Mutating a minibinder against a bacterial HxlR-family transcriptional regulator

Target: MGEPRPFFSADCPSRPILDQIADKWSMMVMAVLERPARFNELKRCLDGITQRVLTQTLRRLERNGMVRRTVLPTSPVGVEYSLTPLGESLRVPFGHLYDWTVERSAEIEASQREYDSRTS

Starting binder: PSLLYETIEGARNAEEVLEAVDRALSSYATPLERGDTSGATELLMLLFPSERAVRSVIKQVLPDMPDEEADRAAEKVMELAAIYKERFWAAVAQ

The target was a bacterial DNA-binding regulator of the HxlR family, and the binder was a 94-residue helical miniprotein. The site was mostly helical. One stretch of the target ran from Met28 to Asp47, mixing nonpolar residues such as Ala31, Val32 and Cys45 with charged ones such as Glu34, Arg35 and Arg44. The other ran from Tyr98 to Glu109 and included the acidic Asp99 and Glu103.

Nothing here was measured: the structures were predicted, and each outcome came from comparing computed interfaces. Every variant was made from, and judged against, the best design up to that point, called the parent.

1. V92Y was predicted to bind far more weakly than the starting design and was dropped. Val92, in binder helix 5, had rested against target Glu41 and Cys45, with its backbone hydrogen-bonded to Arg44. Tyrosine touched Arg44 and Cys45 but lost Glu41 and the hydrogen bond. Elsewhere, binder Trp89 gained contact with target Glu34, while binder Arg52 lost its salt bridge to Asp99. The ring was probably too large for this spot and shifted the fit.

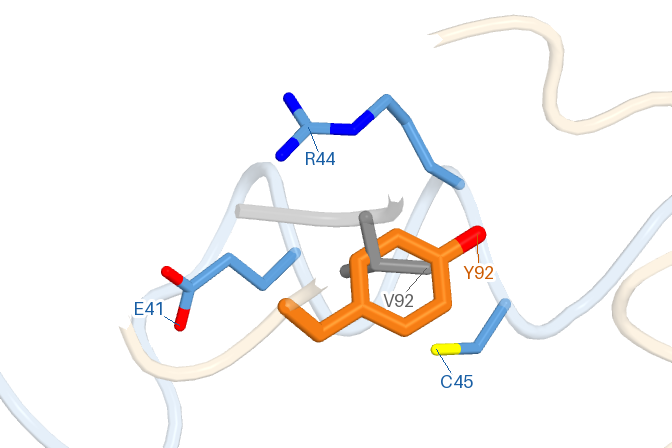
V92Y beside target Glu41, Arg44 and Cys45, with the old side chain gray, the new one orange and target residues blue. Each close-up shows one of several predicted models, with close polar atoms joined by dashes; only those that persist from model to model count as bonds in the text.

2. W89Y raised predicted affinity and became the parent. Trp89, also in helix 5, had lain against target Val32 and Arg35. Tyrosine kept both contacts and added a hydrogen bond to the Val32 backbone. Pairing an aromatic face with a well-placed hydroxyl was the likely advantage.

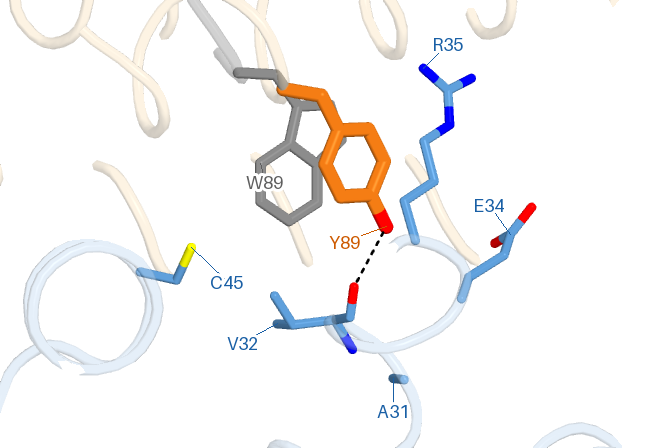
W89Y with target Val32, Arg35 and their neighbours.

3. P1S left predicted binding about the same, so proline stayed. At the binder's N-terminus, Pro1 only grazed target Ser105, Ala106 and Glu109. Serine made a backbone hydrogen bond to Glu109, but such a bond may be worth little at a chain end, where water competes for it.

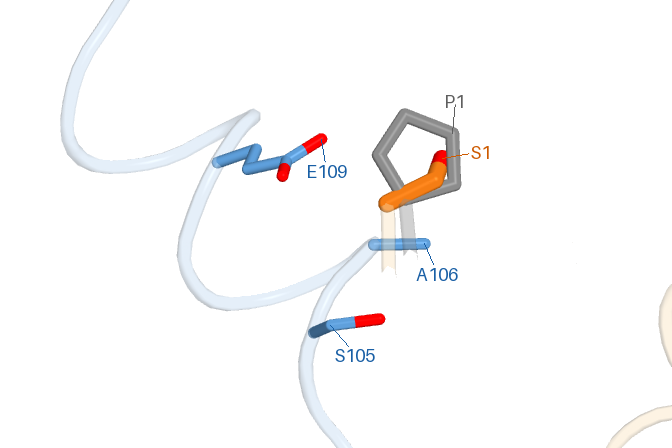
P1S near target Ser105, Ala106 and Glu109.

4. Q60K with Y89Q gave much lower predicted affinity, and neither mutation was kept. In binder helix 4, Lys60 preserved the hydrogen bond that glutamine had made to the target Glu103 backbone. Gln89 lost both the hydrogen bond and the packing with target Val32, and hardly reached Arg35. That pointed to loss of the ring as the main cost, although the two mutations were not tested separately.

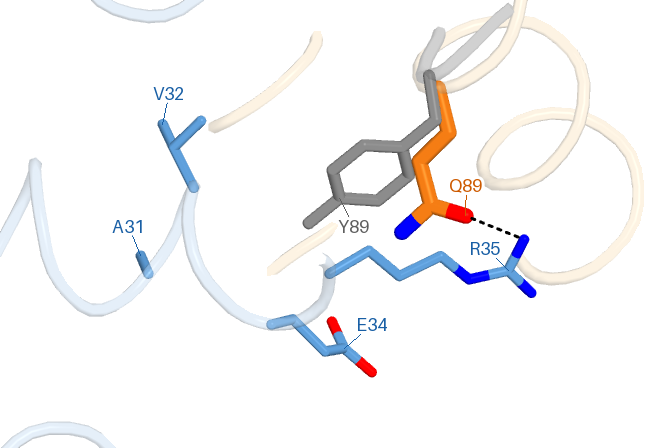
Y89Q with target Ala31, Val32, Glu34 and Arg35.

5. E86K weakened predicted binding and was discarded. Glu86 in binder helix 5 had formed a salt bridge with target Arg35, whereas lysine found no lasting partner. Reversing the charge presumably gave up a useful attraction to the arginine.

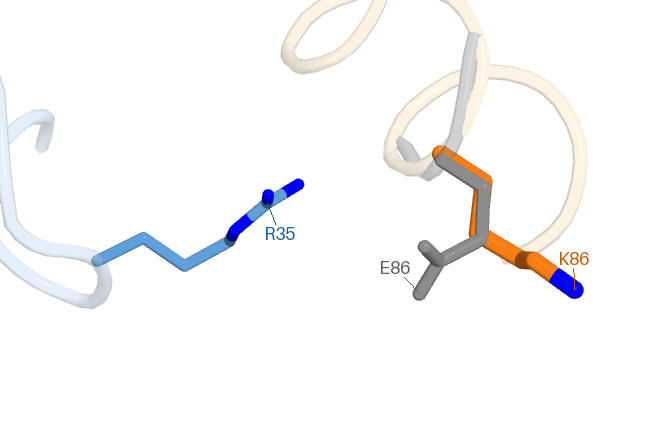
E86K and target Arg35.

6. Y89R was predicted to bind more weakly, so tyrosine remained. Arginine gained a salt bridge to target Glu34 and still lay against Arg35, but that put two positive charges close together. It also lost tyrosine's packing and hydrogen bond with Val32. The new salt bridge apparently did not cover those costs.

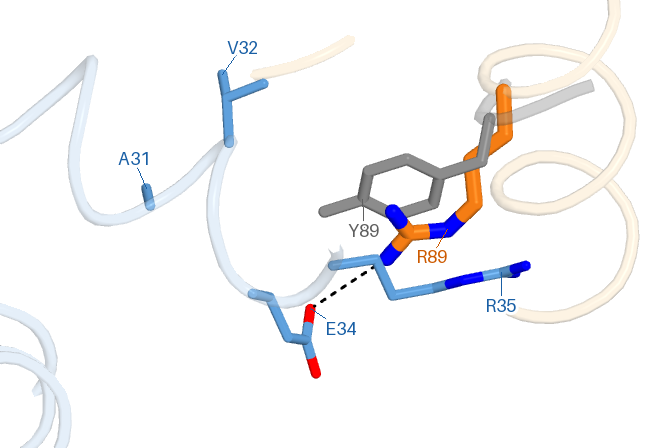
Y89R among target Ala31, Val32, Glu34 and Arg35.

7. With F48L, predicted binding was stronger, and the mutation was carried forward alongside W89Y. In the parent, Phe48 of binder helix 3 leaned on target Tyr98, while leucine engaged both Tyr98 and Ala31. A smaller aliphatic side chain may have fitted between them more easily than a rigid ring. Phenylalanine had also reached Ala31 in the starting design, so that contact alone was an incomplete explanation.

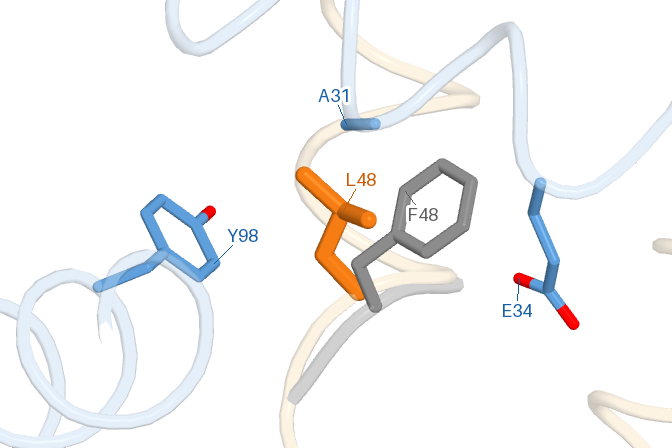
F48L with target Ala31, Glu34 and Tyr98.

8. L48M made no real difference to predicted affinity, and leucine was retained. Methionine sat against the same target residues, Ala31 and Tyr98, as might be expected of a nonpolar side chain of similar size.

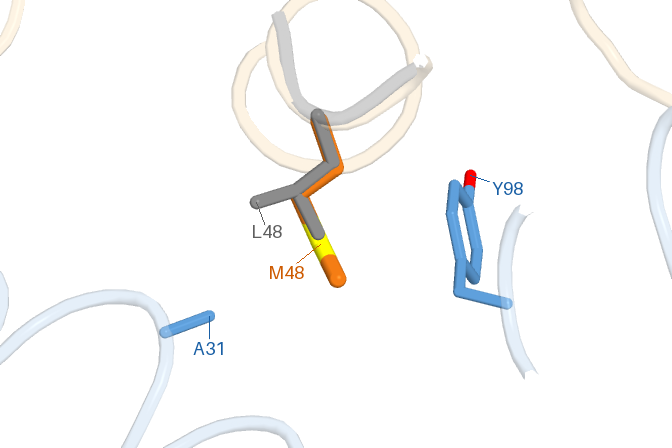
L48M beside target Ala31 and Tyr98.

9. L48R with R52K was predicted to bind about as tightly as the parent and was not adopted. Arg48 still contacted target Ala31 and Tyr98, probably through the hydrocarbon part of its side chain. In binder helix 4, Arg52 had formed salt bridges with target Asp99 and Glu103, and lysine kept only the latter. Binder Leu44 also lost touch with target Val32, yet the variant tolerated both losses.

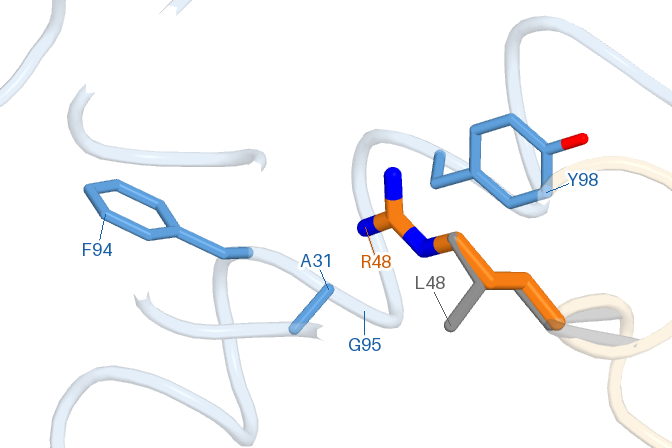
L48R with target Ala31, Phe94, Gly95 and Tyr98.

10. M45W left predicted affinity essentially unchanged, and the parent stood. Met45 in binder helix 3 hydrogen-bonded to target Tyr98 through its backbone. Tryptophan kept that bond and added packing against Met28 and Tyr98, and binder Thr41 also reached Met28. The contacts did not explain why the extra packing brought no benefit.

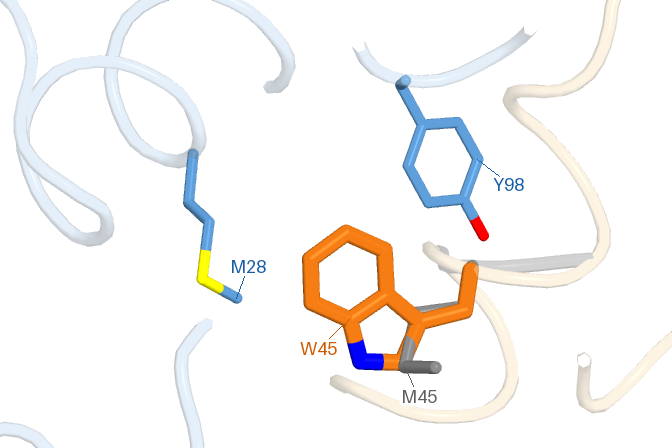
M45W near target Met28 and Tyr98.

11. For M45Y with F88L, predicted binding was level with the parent, so neither was kept. Tyr45 behaved like tryptophan, holding the backbone bond while touching target Met28 and Tyr98. In binder helix 5, Leu88 covered target Cys45 as phenylalanine had, suggesting that this contact did not require a ring. Binder Thr37 gained a hydrogen bond to target Asp47.

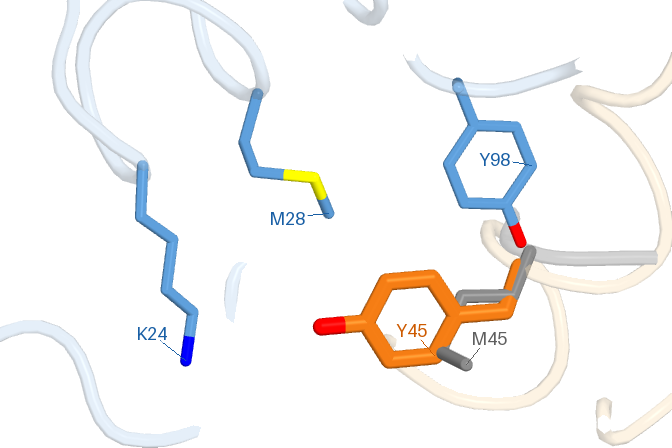
M45Y with target Lys24, Met28 and Tyr98.

12. R52L had little effect on predicted affinity, and arginine stayed. Leucine gave up the salt bridges to target Asp99 and Glu103 and only brushed Glu103. Those ion pairs seemed to contribute little, in contrast to the one made by binder Glu86, perhaps because water satisfied these charges about equally well.

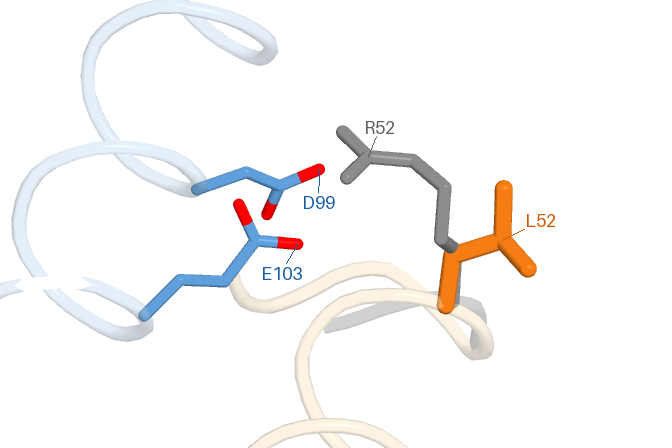
R52L beside target Asp99 and Glu103.

13. P1N with L48R roughly matched the parent in predicted binding and was set aside. Where proline had made only glancing contact, Asn1 settled against target Ala106 and Glu109 and formed a backbone hydrogen bond to Glu109. Arg48 again kept leucine's contacts with Ala31 and Tyr98. Binder Thr41 gained target Met28, while binder Leu44 lost Val32. As with serine, a better-connected N-terminus came with no net gain.

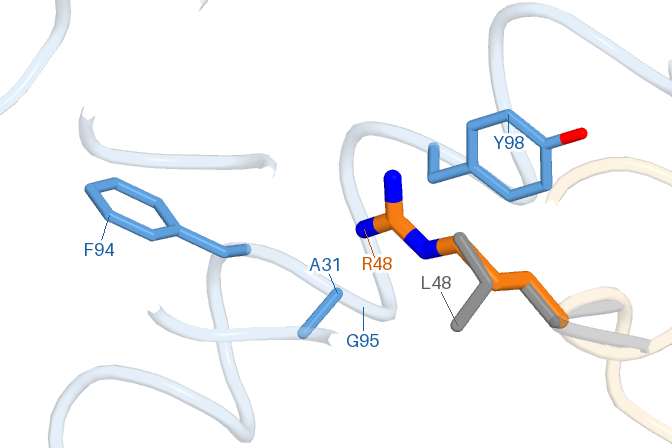
L48R among target Ala31, Phe94, Gly95 and Tyr98.

14. E86D was predicted to bind about equally well, leaving the parent unchanged. Aspartate, though shorter, maintained the salt bridge to target Arg35. Taken with E86K, this suggested that negative charge mattered more here than side-chain length.

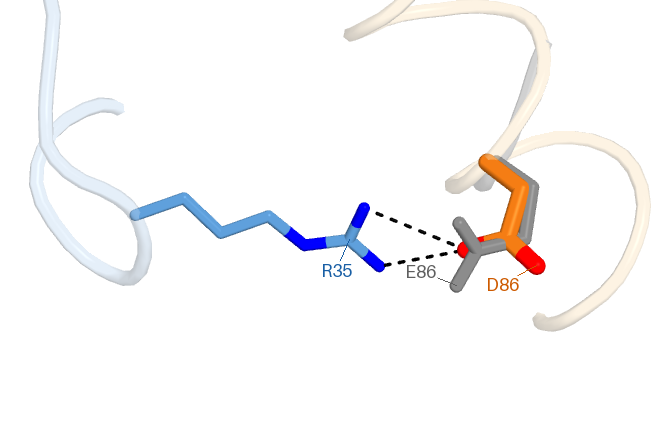
E86D and target Arg35.

15. A40S with F88M was predicted to bind more tightly, and both mutations joined the parent. Ala40 in binder helix 3 had simply touched target Cys45. Serine kept that contact and added hydrogen bonds to the backbone of Arg44, Cys45 and Asp47, where a target helix gave way to a loop. Backbone groups at helix ends often lack partners, which suits a small hydroxyl. Met88 contacted Cys45 as phenylalanine had. Serine therefore looked the likelier contributor, but no variant isolated it.

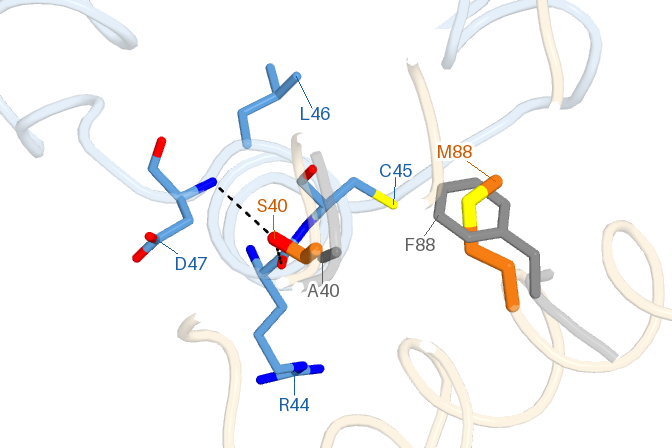
A40S and F88M with target Arg44, Cys45, Leu46 and Asp47.

16. L4I with V57I produced no appreciable change in predicted affinity and was not retained. Position 4, in binder helix 1, skimmed target Val102 with either side chain. In helix 4, the larger Ile57 turned a marginal contact with Val102 into a fuller one, apparently too small an addition to matter.

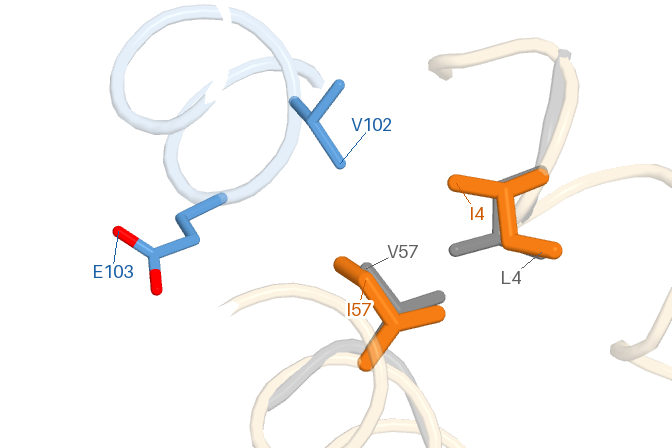
V57I and L4I near target Val102 and Glu103.

17. After L48K, predicted binding was about the same, and leucine again stayed. Lysine preserved the contacts with target Ala31 and Tyr98. As with methionine and arginine, a flexible run of hydrocarbon seemed sufficient, even with a charge at its tip.

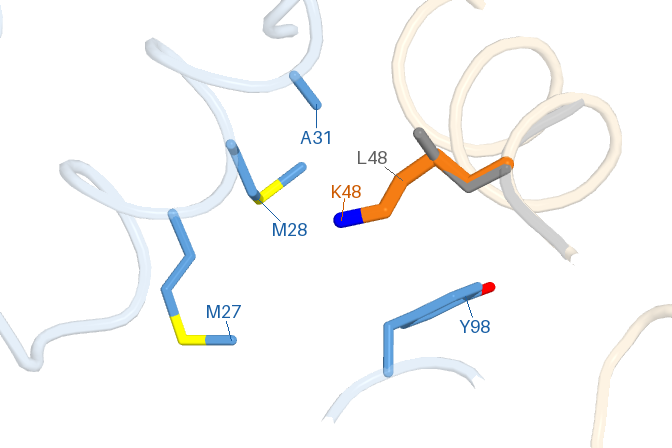
L48K with target Met27, Met28, Ala31 and Tyr98.

18. T41I with M45L gave similar predicted affinity to the parent and was not adopted. Thr41 in binder helix 3 had hydrogen-bonded to the target Asp47 backbone, and isoleucine traded that bond for packing against Met28, Leu46 and Asp47. Leu45 kept its backbone bond to target Tyr98 and also rested against it, while binder Thr37 gained packing and a hydrogen bond with Asp47. The gains and the loss may have cancelled.

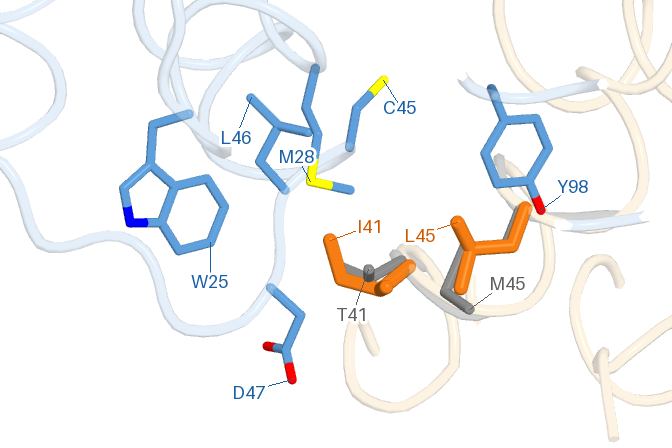
T41I and M45L with target residues including Met28, Leu46, Asp47 and Tyr98.

The best design overall was variant 15, which carried A40S, F48L, F88M and W89Y and was predicted to bind far more tightly than the start, with a confidently modelled interface.

Final binder: PSLLYETIEGARNAEEVLEAVDRALSSYATPLERGDTSGSTELLMLLLPSERAVRSVIKQVLPDMPDEEADRAAEKVMELAAIYKERMYAAVAQ

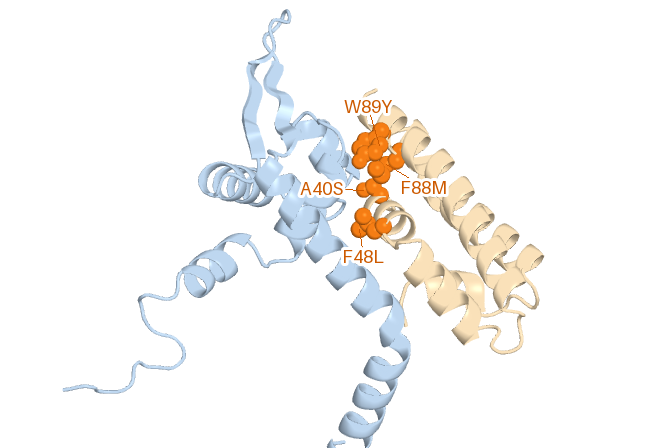
The final complex, with the target pale blue, the binder pale orange and side chains that differ from the start as orange spheres.

Against this target, the predictions favored a well-fitted binder helix 5: tyrosine at 89 to meet target Arg35 and hydrogen-bond to the Val32 backbone, an acidic residue at 86 opposite Arg35, and a compact valine at 92 beside Glu41, Arg44 and Cys45. In helix 3, they preferred leucine to phenylalanine at 48, against target Ala31 and Tyr98, with long flexible side chains doing about as well. They also favored serine at 40, bonding to the target backbone around Cys45, in combination with methionine at 88.

The changes to avoid, by these predictions, were a bulky ring at 92, a positive charge at 86, and a flexible polar or charged side chain in place of the ring at 89. Binder positions 1, 4, 41, 45, 52 and 57 tolerated the mutations tried, and variants that added contacts there were not predicted to bind more tightly.